# Changing a nanobody against HypA

The target is the hydrogenase maturation factor HypA.

Target sequence: MHELSIVASLFEILEAKARENQATKIVGVRLRVGKLAGVVPEFLQTAFDSYKQDTIAAEARLEIEEVPLKMRCRKCAAEIEKEDFVLVCPSCGSTDLELLEGMELLLDKIDLEV

Starting nanobody, numbered sequentially rather than by an antibody scheme: QVQLVESGGGLVQAGGSLRLSCAASGRTSSILAMGWFRQAQGKEREFVATISGSRGSTYYTNSVKGRFTISRDDATNTVYLQMNSLKPEDTAIYYCAALVPTGGGITEPGSLKTYWGQGTQVTVSS

This is the structural model for those sequences.
């Protein structure tokens, strides 16, 4: 998972959205990035700042929201917000866990000038 | 893709010890947690022990606390189960499991998947 590669994919989306809306400039971009997304936010920021040069987004600010880990036990409904994963619910011992948050790598918002 | 290979099972007298190993290969850097489950004949697979991939937090089922110890060697991507003071009721096939995130992208959510090993037989005679 290479931050430059992620940014290249992001810019394909950004440019398509700008064309759809007849935008003259992209001024803001917000990403939601989960703790387990395999991405270093600082490196992602650096890659974005480099890639945006000489594009419609040259003056854009990237905002990264880090999303914490959250799981739920399907058996006892306990929510688990520990900084560490385990295979079982610490409350009831069930292995029936679902991820609620923590793996996002999502484009949340684009601010455009028309 | 993660593959898990167990070893170290066998026949042992009650009160004896065995050490199980589970070697992980493939995309091992994404493993969130590993653990051991067991299945005795005619019973459902049950949890034994788990260790987290990040902080090494451990959890055990009550019947093995104080007798079994799970540990991890990050250099070799191997998890161990040291089983001491073995009892006939510990007789089972022991399975290694790994919890791994899969998928995810700019427009796609990720999910969790559990990978299982083939199992190794532990038989404790009285």
């Amino acid at each position: 998972m290479h931050e430059l590669s992620i940014v290249a994919s992001l810019f394909e989306i950004l440019e398509a959205k700008a064309r759809e809306n007849q935008a003259t400039k992209i001024v803001g971009v917000r990403l939601r990035v989960g703790k387990l997304a395999g991405v270093v936010p600082e490196f992602l920021q650096t890659a974005f700042d480099s890639y945006k040069q000489d594009t419609i987004a040259a003056e854009a600010r990237l905002e990264i929201e880090e999303v914490p880990l959250k799981m739920r036990c399907r058996k006892c409904a306990a929510e688990i917000e520990k900084e560490d994963f385990v295979l079982v619910c610490p409350s009831c011992g069930s292995t029936d866990l679902e991820l609620l948050e923590g793996m996002e790598l999502l484009l949340d918002k684009i601010d455009l000038e028309v | 893709q993660v593959q898990l290979v167990e070893s170290g099972g066998g026949l042992v007298q009650a009160g004896g010890s065995l050490r199980l190993s589970c070697a992980a290969s493939g995309r091992t850097s994404s493993i969130l947690a590993m653990g051991w489950f067991r299945q005795a004949q005619g019973k459902e697979r049950e949890f034994v022990a788990t260790i987290s991939g990040s902080r090494g937090s451990t959890y055990y089922t009550n019947s093995v606390k104080g007798r079994f110890t799970i540990s991890r060697d990050d250099a070799t991507n191997t998890v161990y189960l040291q089983m001491n003071s073995l009892k006939p009721e510990d007789t089972a096939i022991y399975y290694c499991a790994a919890l791994v995130p899969t998928g995810g992208g700019i427009t796609e959510p990720g999910s969790l998947k559990t990978y299982w090993g083939q199992g190794t037989q532990v038989t404790v005679s009285s």

All structures and binding effects described here come from computation, not from experiment.

## Leu32→Thr and Ser52→Phe

The binder's Leu32, in CDR1, rests against target Phe85, and its Ser52, in CDR2, hydrogen-bonds to target Asp84. How would Leu32→Thr with Ser52→Phe alter engagement with the target?

The pair weakens predicted engagement, and the starting design remains the running best. No reliable bound arrangement emerges. Threonine offers less nonpolar surface and phenylalanine lacks serine's hydroxyl, so either change could be responsible.

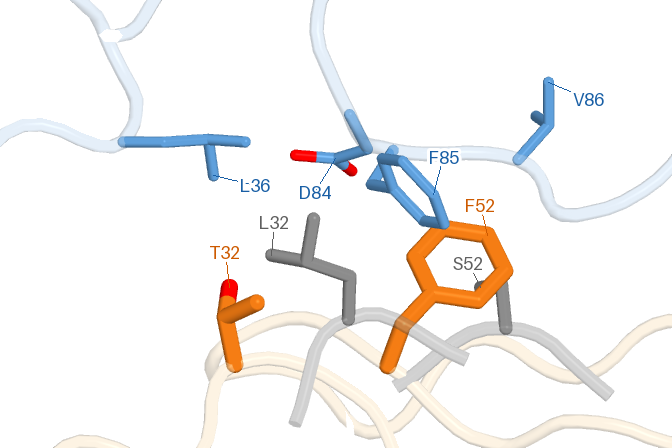
Ser52→Phe and Leu32→Thr near target Asp84, Phe85 and Val86, with old side chains gray, new ones orange and target residues blue. Here and below, any dashes link polar atoms that lie close in one sampled model; the discussion ignores those that don't recur across predictions.

## Ile106→Trp

In CDR3, Ile106 touches target Ile13 and Leu105 and shares a backbone hydrogen bond with the latter. Does Ile106→Trp leave affinity intact?

Yes, predicted affinity is about the same, and the change is not kept. Tryptophan reaches target Ile6, Leu10, Ile13, Leu31 and Leu105 through Leu107, with hydrogen bonds to Ser9 and the Leu107 backbone. Meanwhile, CDR2 loses hydrogen bonds to target Asp84, which may offset the extra burial.

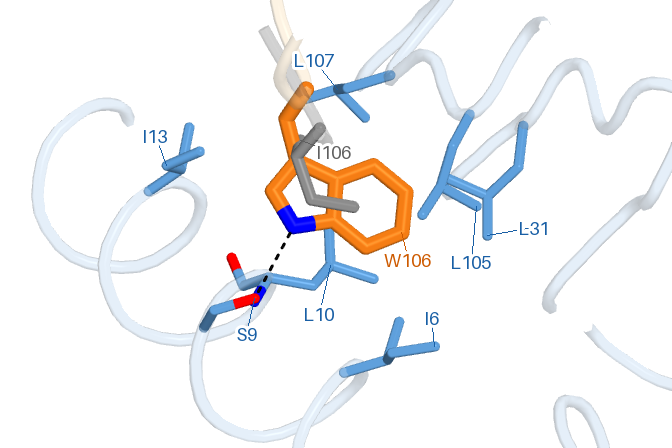
Ile106→Trp among target Ile6, Ser9, Leu10, Ile13, Leu31, Leu105 and Leu107.

## Ser52→Ala and Leu112→Trp

Binder Ser52 hydrogen-bonds to target Asp84, while Leu112 in CDR3 lies against target Leu99. Is Ser52→Ala with Leu112→Trp favourable or unfavourable for binding?

Unfavourable, by prediction, so both are dropped. The variant cannot be placed on the target with confidence. A missing hydroxyl or an oversized ring could explain this, but their effects are not separated.

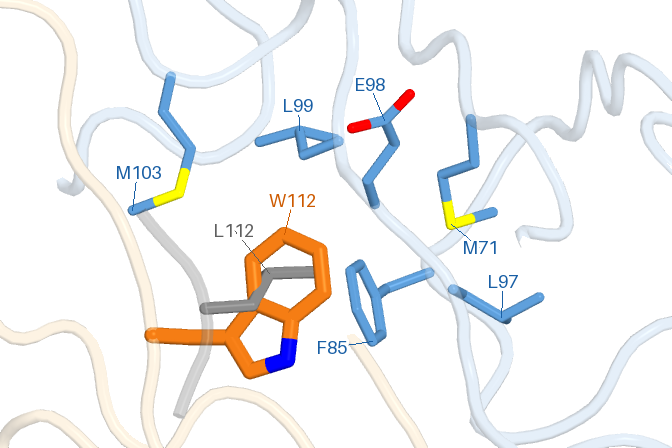
Leu112→Trp near target Met71, Leu97, Glu98 and Leu99.

## Thr50→Met

Thr50, in CDR2, contacts target Leu87. How would Thr50→Met affect engagement?

Modelled engagement weakens, and threonine stays. There is no dependable complex to inspect, though the longer methionine may not fit where a short, branched side chain does.

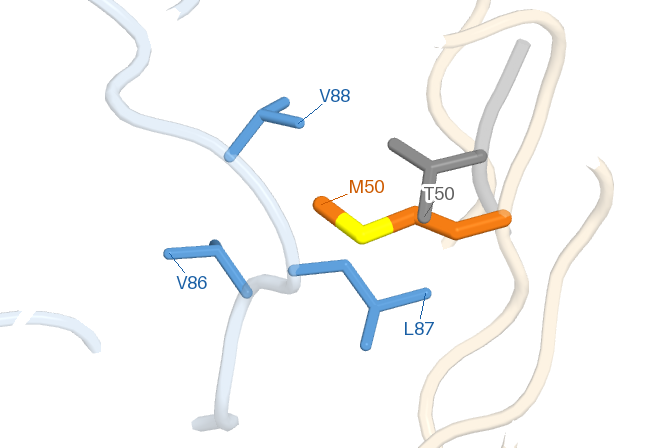
Thr50→Met beside target Val86, Leu87 and Val88.

## Leu99→Ala

The binder's own Leu99, in CDR3, only grazes target Val86 and Leu87. Does Leu99→Ala preserve affinity?

Yes, computed affinity holds, and the running best is unchanged. Alanine contacts target Phe85, while binder Ile106 loses its backbone bond to target Leu105. The larger side chain apparently contributes little in this design.

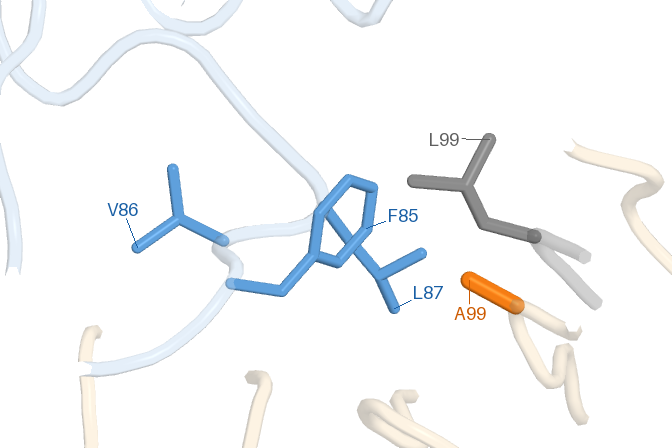
Binder Leu99→Ala beside target Phe85, Val86 and Leu87.

## Ala97→Asp and Ile106→Leu

Ala97, at the base of CDR3, brushes target Leu87, and binder Ile106 sits against target Ile13 and Leu105. Would Ala97→Asp with Ile106→Leu help or hinder binding?

The pair is predicted to hinder it and is discarded. No convincing complex forms in the model. A charge beside a target leucine could be costly, but so could the altered branching at position 106.

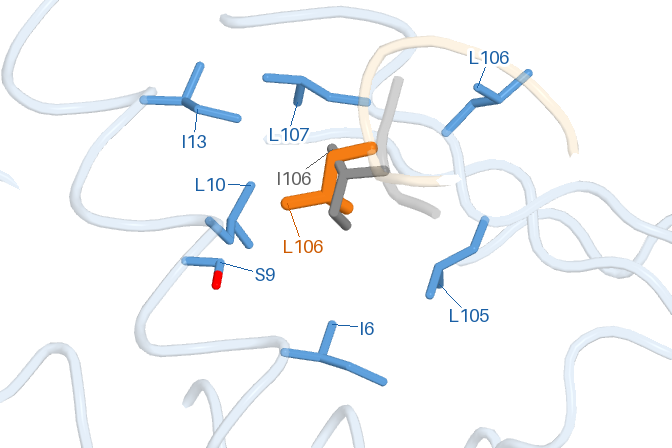
Ile106→Leu near target Ser9, Leu10, Ile13 and Leu105.

## Gly56→Arg

Gly56, in CDR2, makes only marginal contact with target Asp84. What would Gly56→Arg do to engagement?

Predicted engagement is essentially unchanged, so glycine stays. Arg56 forms a salt bridge with target Glu83, but binder Arg55 gives up that same bridge and its contacts with Asp84. One arginine seems simply to replace the other.

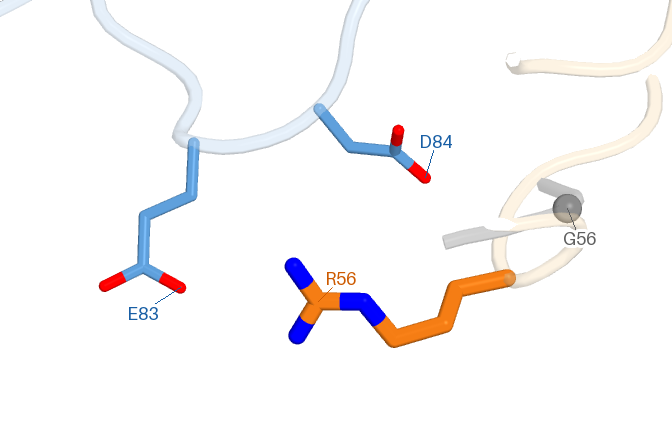
Gly56→Arg beside target Glu83 and Asp84.

## Ala97→Pro and Ser111→Leu

In CDR3, Ala97 lightly touches target Leu87, and Ser111 just reaches target Met103. Is Ala97→Pro with Ser111→Leu favourable or unfavourable?

Unfavourable for predicted binding, and neither is retained. The binder's placement is too uncertain to reveal new contacts. Proline might distort the strand leading into CDR3, although the leucine cannot be ruled out.

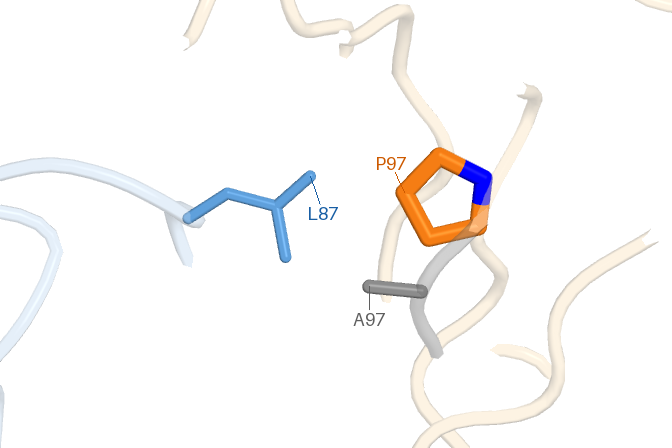
Ala97→Pro beside target Leu87.

## Arg27→Leu

Arg27, in CDR1, has no lasting contact with the target. Does Arg27→Leu leave affinity intact?

Yes, expected affinity is much the same, and the change is not adopted. Leucine finds no steady partner either, suggesting a position outside the interface. Backbone hydrogen bonds from binder Arg55 and Ile106 disappear without evident cost.

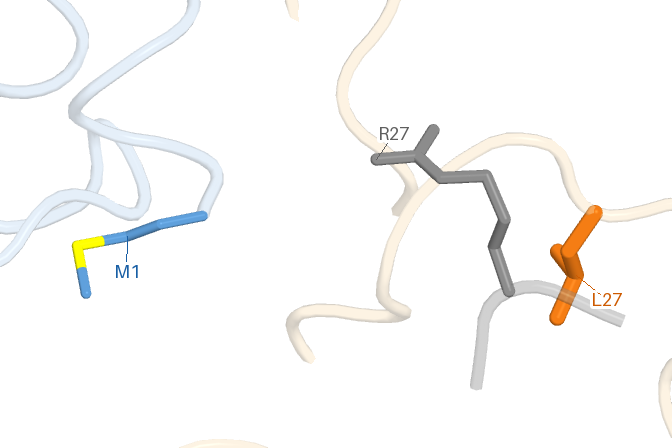
Arg27→Leu with target Met1.

## Leu112→Glu

Binder Leu112 leans on target Leu99. Does Leu112→Glu work for or against binding?

It works against predicted binding, so leucine stays. The model settles on no trustworthy complex. Glutamate probably pays to shed water beside a nonpolar side chain that cannot compensate its charge.

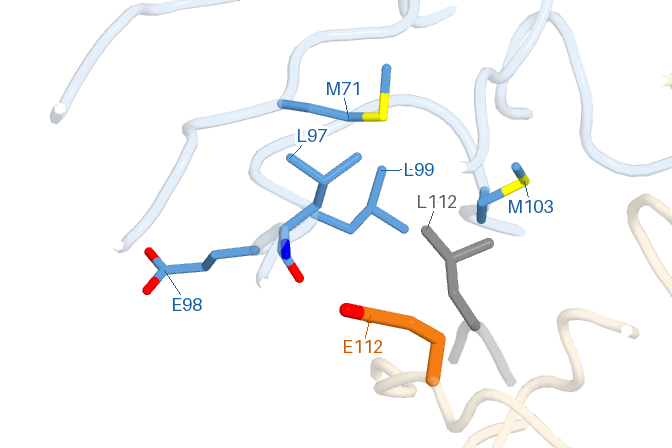
Leu112→Glu near target Met71, Leu97, Glu98 and Leu99.

## Gly110→Ala

Gly110, in CDR3, skims target Met103. How would Gly110→Ala alter engagement?

It strengthens predicted engagement, and this variant becomes the running best. Alanine itself only grazes target Leu99. Elsewhere, binder Leu32 gains contact with target Met103, Ile106 with target Ser9, and Pro109 with target Leu106, while Thr50 and Ile106 lose their packing against target Leu87 and Leu105, respectively. Since alanine restricts the backbone more than glycine, the benefit may come from loop shape.

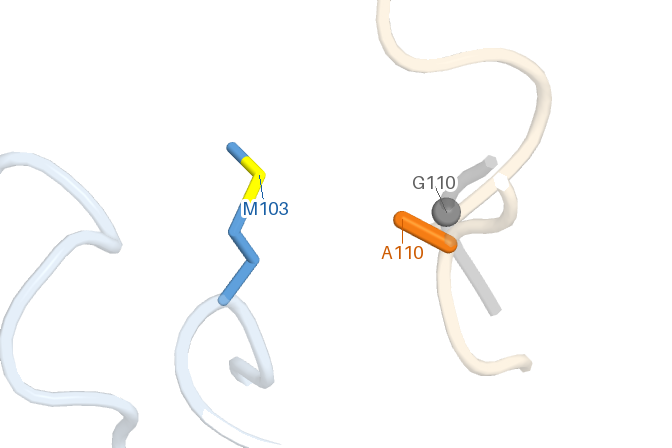
Gly110→Ala beside target Met103.

## Pro101→Tyr

Pro101, in CDR3, rests on target Met103. Does Pro101→Tyr preserve the affinity of the new running best?

No, predicted affinity drops, and proline is retained. Tyrosine still meets Met103, but binder Pro109 loses its contact with target Leu106. Proline's rigid ring may support a loop conformation that tyrosine cannot.

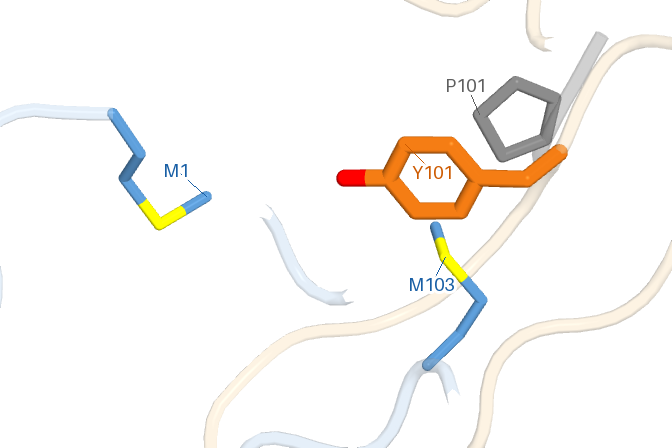
Pro101→Tyr with target Met1 and Met103.

## Ile106→Trp and Ala110→Val

Binder Ile106 now touches target Ser9, Leu10, Ile13 and Leu107, sharing a backbone hydrogen bond with Leu107. Binder Ala110 scarcely reaches target Leu99. Is Ile106→Trp with Ala110→Val favourable or unfavourable?

Strongly favourable for predicted binding, and both changes enter the running best. Tryptophan fills a hydrophobic site between the target's helix (Ile6, Leu10, Ile13) and strands (Leu31, Leu105, Leu106, Leu107). It hydrogen-bonds to Ser9 and keeps the backbone bond. Valine settles against target Leu99 and Met103. Binder Pro109 again loses target Leu106, so that contact appears dispensable.

Tryptophan alone is neutral in the starting design, and valine is not tested alone. The two may cooperate, with valine bracing the loop around the buried ring, but neither can claim the gain.

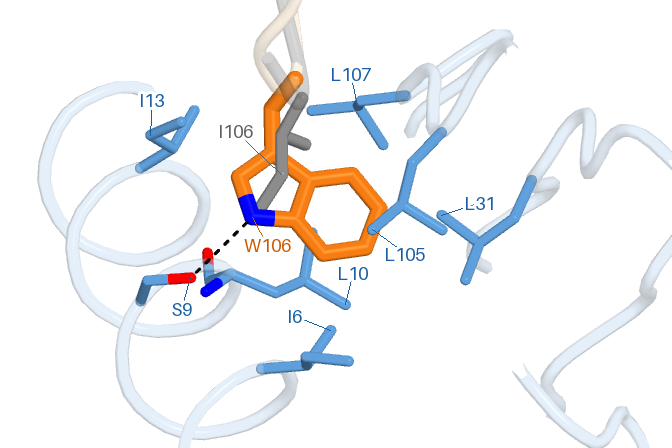
Ile106→Trp among target Ile6, Ser9, Leu10, Ile13, Leu31, Leu105 and Leu107.

## Leu99→Val and Leu112→Ile

Binder Leu99 now lies against target Phe85 and Leu87, and binder Leu112 against target Leu99. How would Leu99→Val with Leu112→Ile affect engagement?

Computed engagement weakens, and the pair is set aside. Both residues keep their partners, and Ile112 adds target Phe85. However, binder Ser52 and Trp116 lose packing against target Asp84 and Thr95, respectively. The binder may sit differently, through the effect of either change.

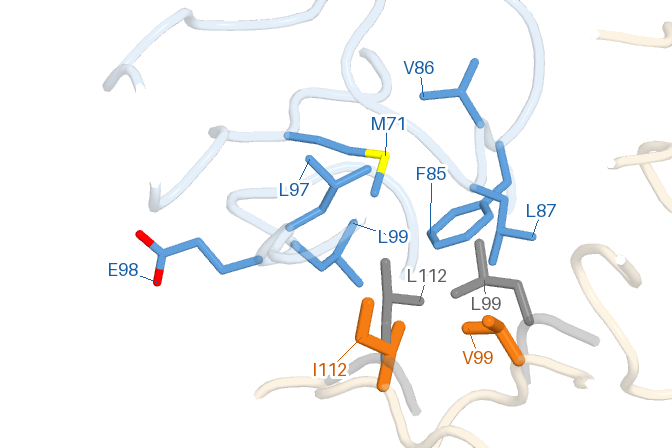
Binder Leu112→Ile and Leu99→Val near target Phe85, Leu87, Leu97 and Leu99.

## Leu112→Val

Binder Leu112 still contacts target Leu99. Does Leu112→Val leave affinity as it is?

No, predicted affinity actually increases, making this variant the running best. Valine keeps the contact with target Leu99 and adds neighbouring Glu98. A shorter side chain that remains nonpolar may let the loop lie closer to this target strand.

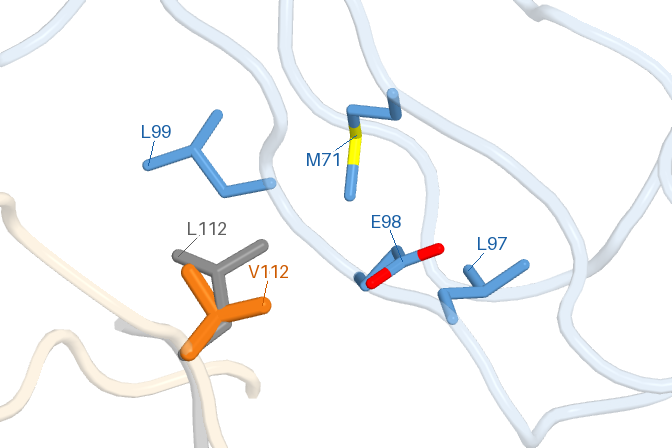
Leu112→Val near target Met71, Leu97, Glu98 and Leu99.

## Thr107→Arg

Thr107, in CDR3, has only a glancing contact with target Leu106. Would Thr107→Arg help or hinder binding?

It is expected to hinder binding and is not kept. Arginine reaches target Ile13 but also comes close to target Lys17. Repulsion between the positive charges probably outweighs the added contact.

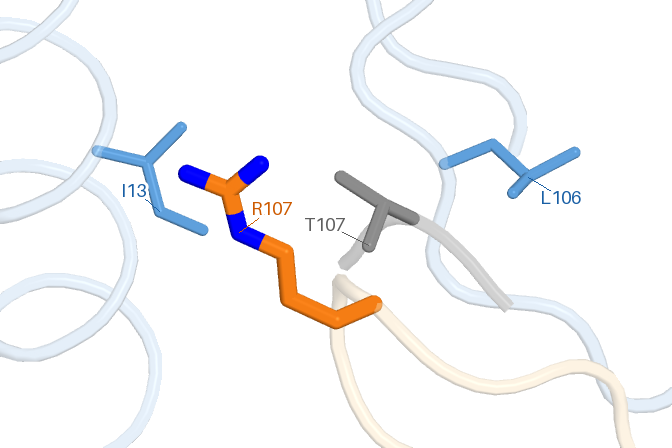
Thr107→Arg near target Ile13 and Leu106.

## Pro101→Arg

Binder Pro101 remains against target Met103. What would Pro101→Arg do to engagement?

It weakens modelled engagement, so proline stays. Arginine also touches Met103, while binder Ala33 loses its packing against target Leu87. Tyrosine and arginine both keep the local contact yet fare worse, which suggests that proline's shape or rigidity matters.

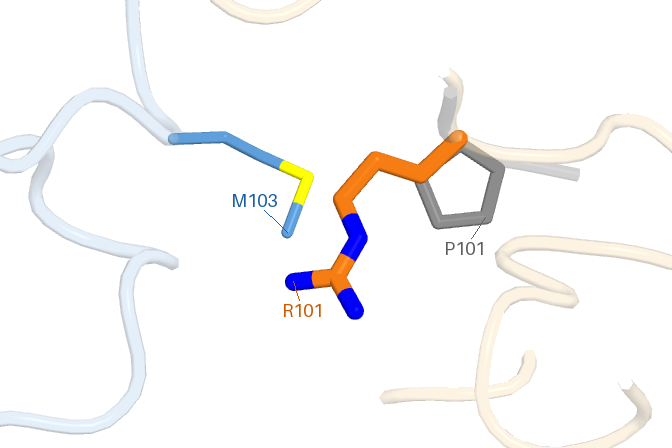
Pro101→Arg beside target Met103.

## Thr114→Tyr

Thr114, near the end of CDR3, brushes target Leu87 and Thr95. Does Thr114→Tyr leave affinity intact?

No, predicted affinity falls, and the change is dropped. Tyrosine presses against both residues and hydrogen-bonds to the Leu87 backbone, but binder Leu99 loses its hold on Leu87. The ring may be displacing a useful neighbour.

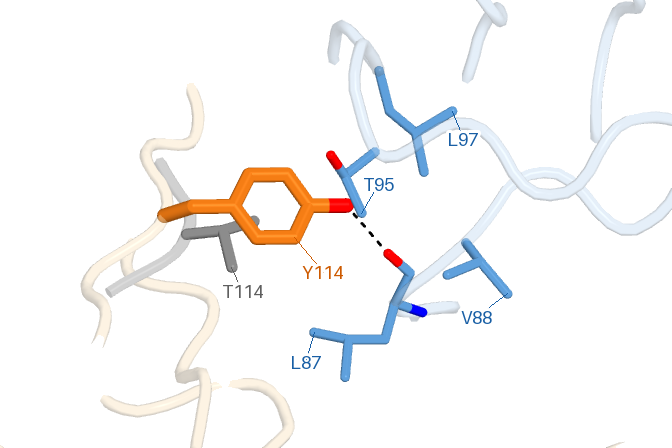
Thr114→Tyr near target Leu87, Val88, Thr95 and Leu97.

## Ile106→Trp, Gly110→Val and Leu112→Val together

The best design overall carries these three CDR3 changes and is predicted to bind far better than the start, with a confidently modelled interface.

Final sequence: QVQLVESGGGLVQAGGSLRLSCAASGRTSSILAMGWFRQAQGKEREFVATISGSRGSTYYTNSVKGRFTISRDDATNTVYLQMNSLKPEDTAIYYCAALVPTGGGWTEPVSVKTYWGQGTQVTVSS

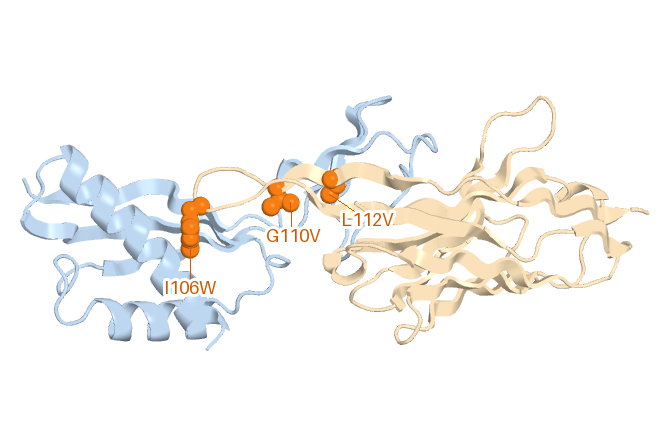
The whole final complex, with the target pale blue, the binder pale orange and the side chains that differ from the start as orange spheres.

## What HypA wants from a binder

The predictions favour a largely hydrophobic CDR3 contact surface. Tryptophan at 106 fits between the target's helix and strands, paired with valine at 110 against target Leu99 and Met103. Position 112 does best with compact, nonpolar valine, and position 101 with proline.

The rest of the modelled interface holds the target loop from Glu83 to Val88. Binder Leu32, Ala33, Phe37, Phe47 and Leu99 cover its nonpolar Phe85, Leu87 and Val88, with binder Trp116 on nearby Thr95. Small hydroxyl side chains at 52 and 54 hydrogen-bond to target Asp84, and Arg55 pairs with target Glu83; another arginine at 56 brings no gain.

The predictions argue against glutamate at 112, arginine at 107 near target Lys17, tyrosine or arginine in place of Pro101, and the bulkier methionine at 50 or tyrosine at 114. They do not reward added contacts as such, so each new contact is best weighed against what the rest of the binder gives up.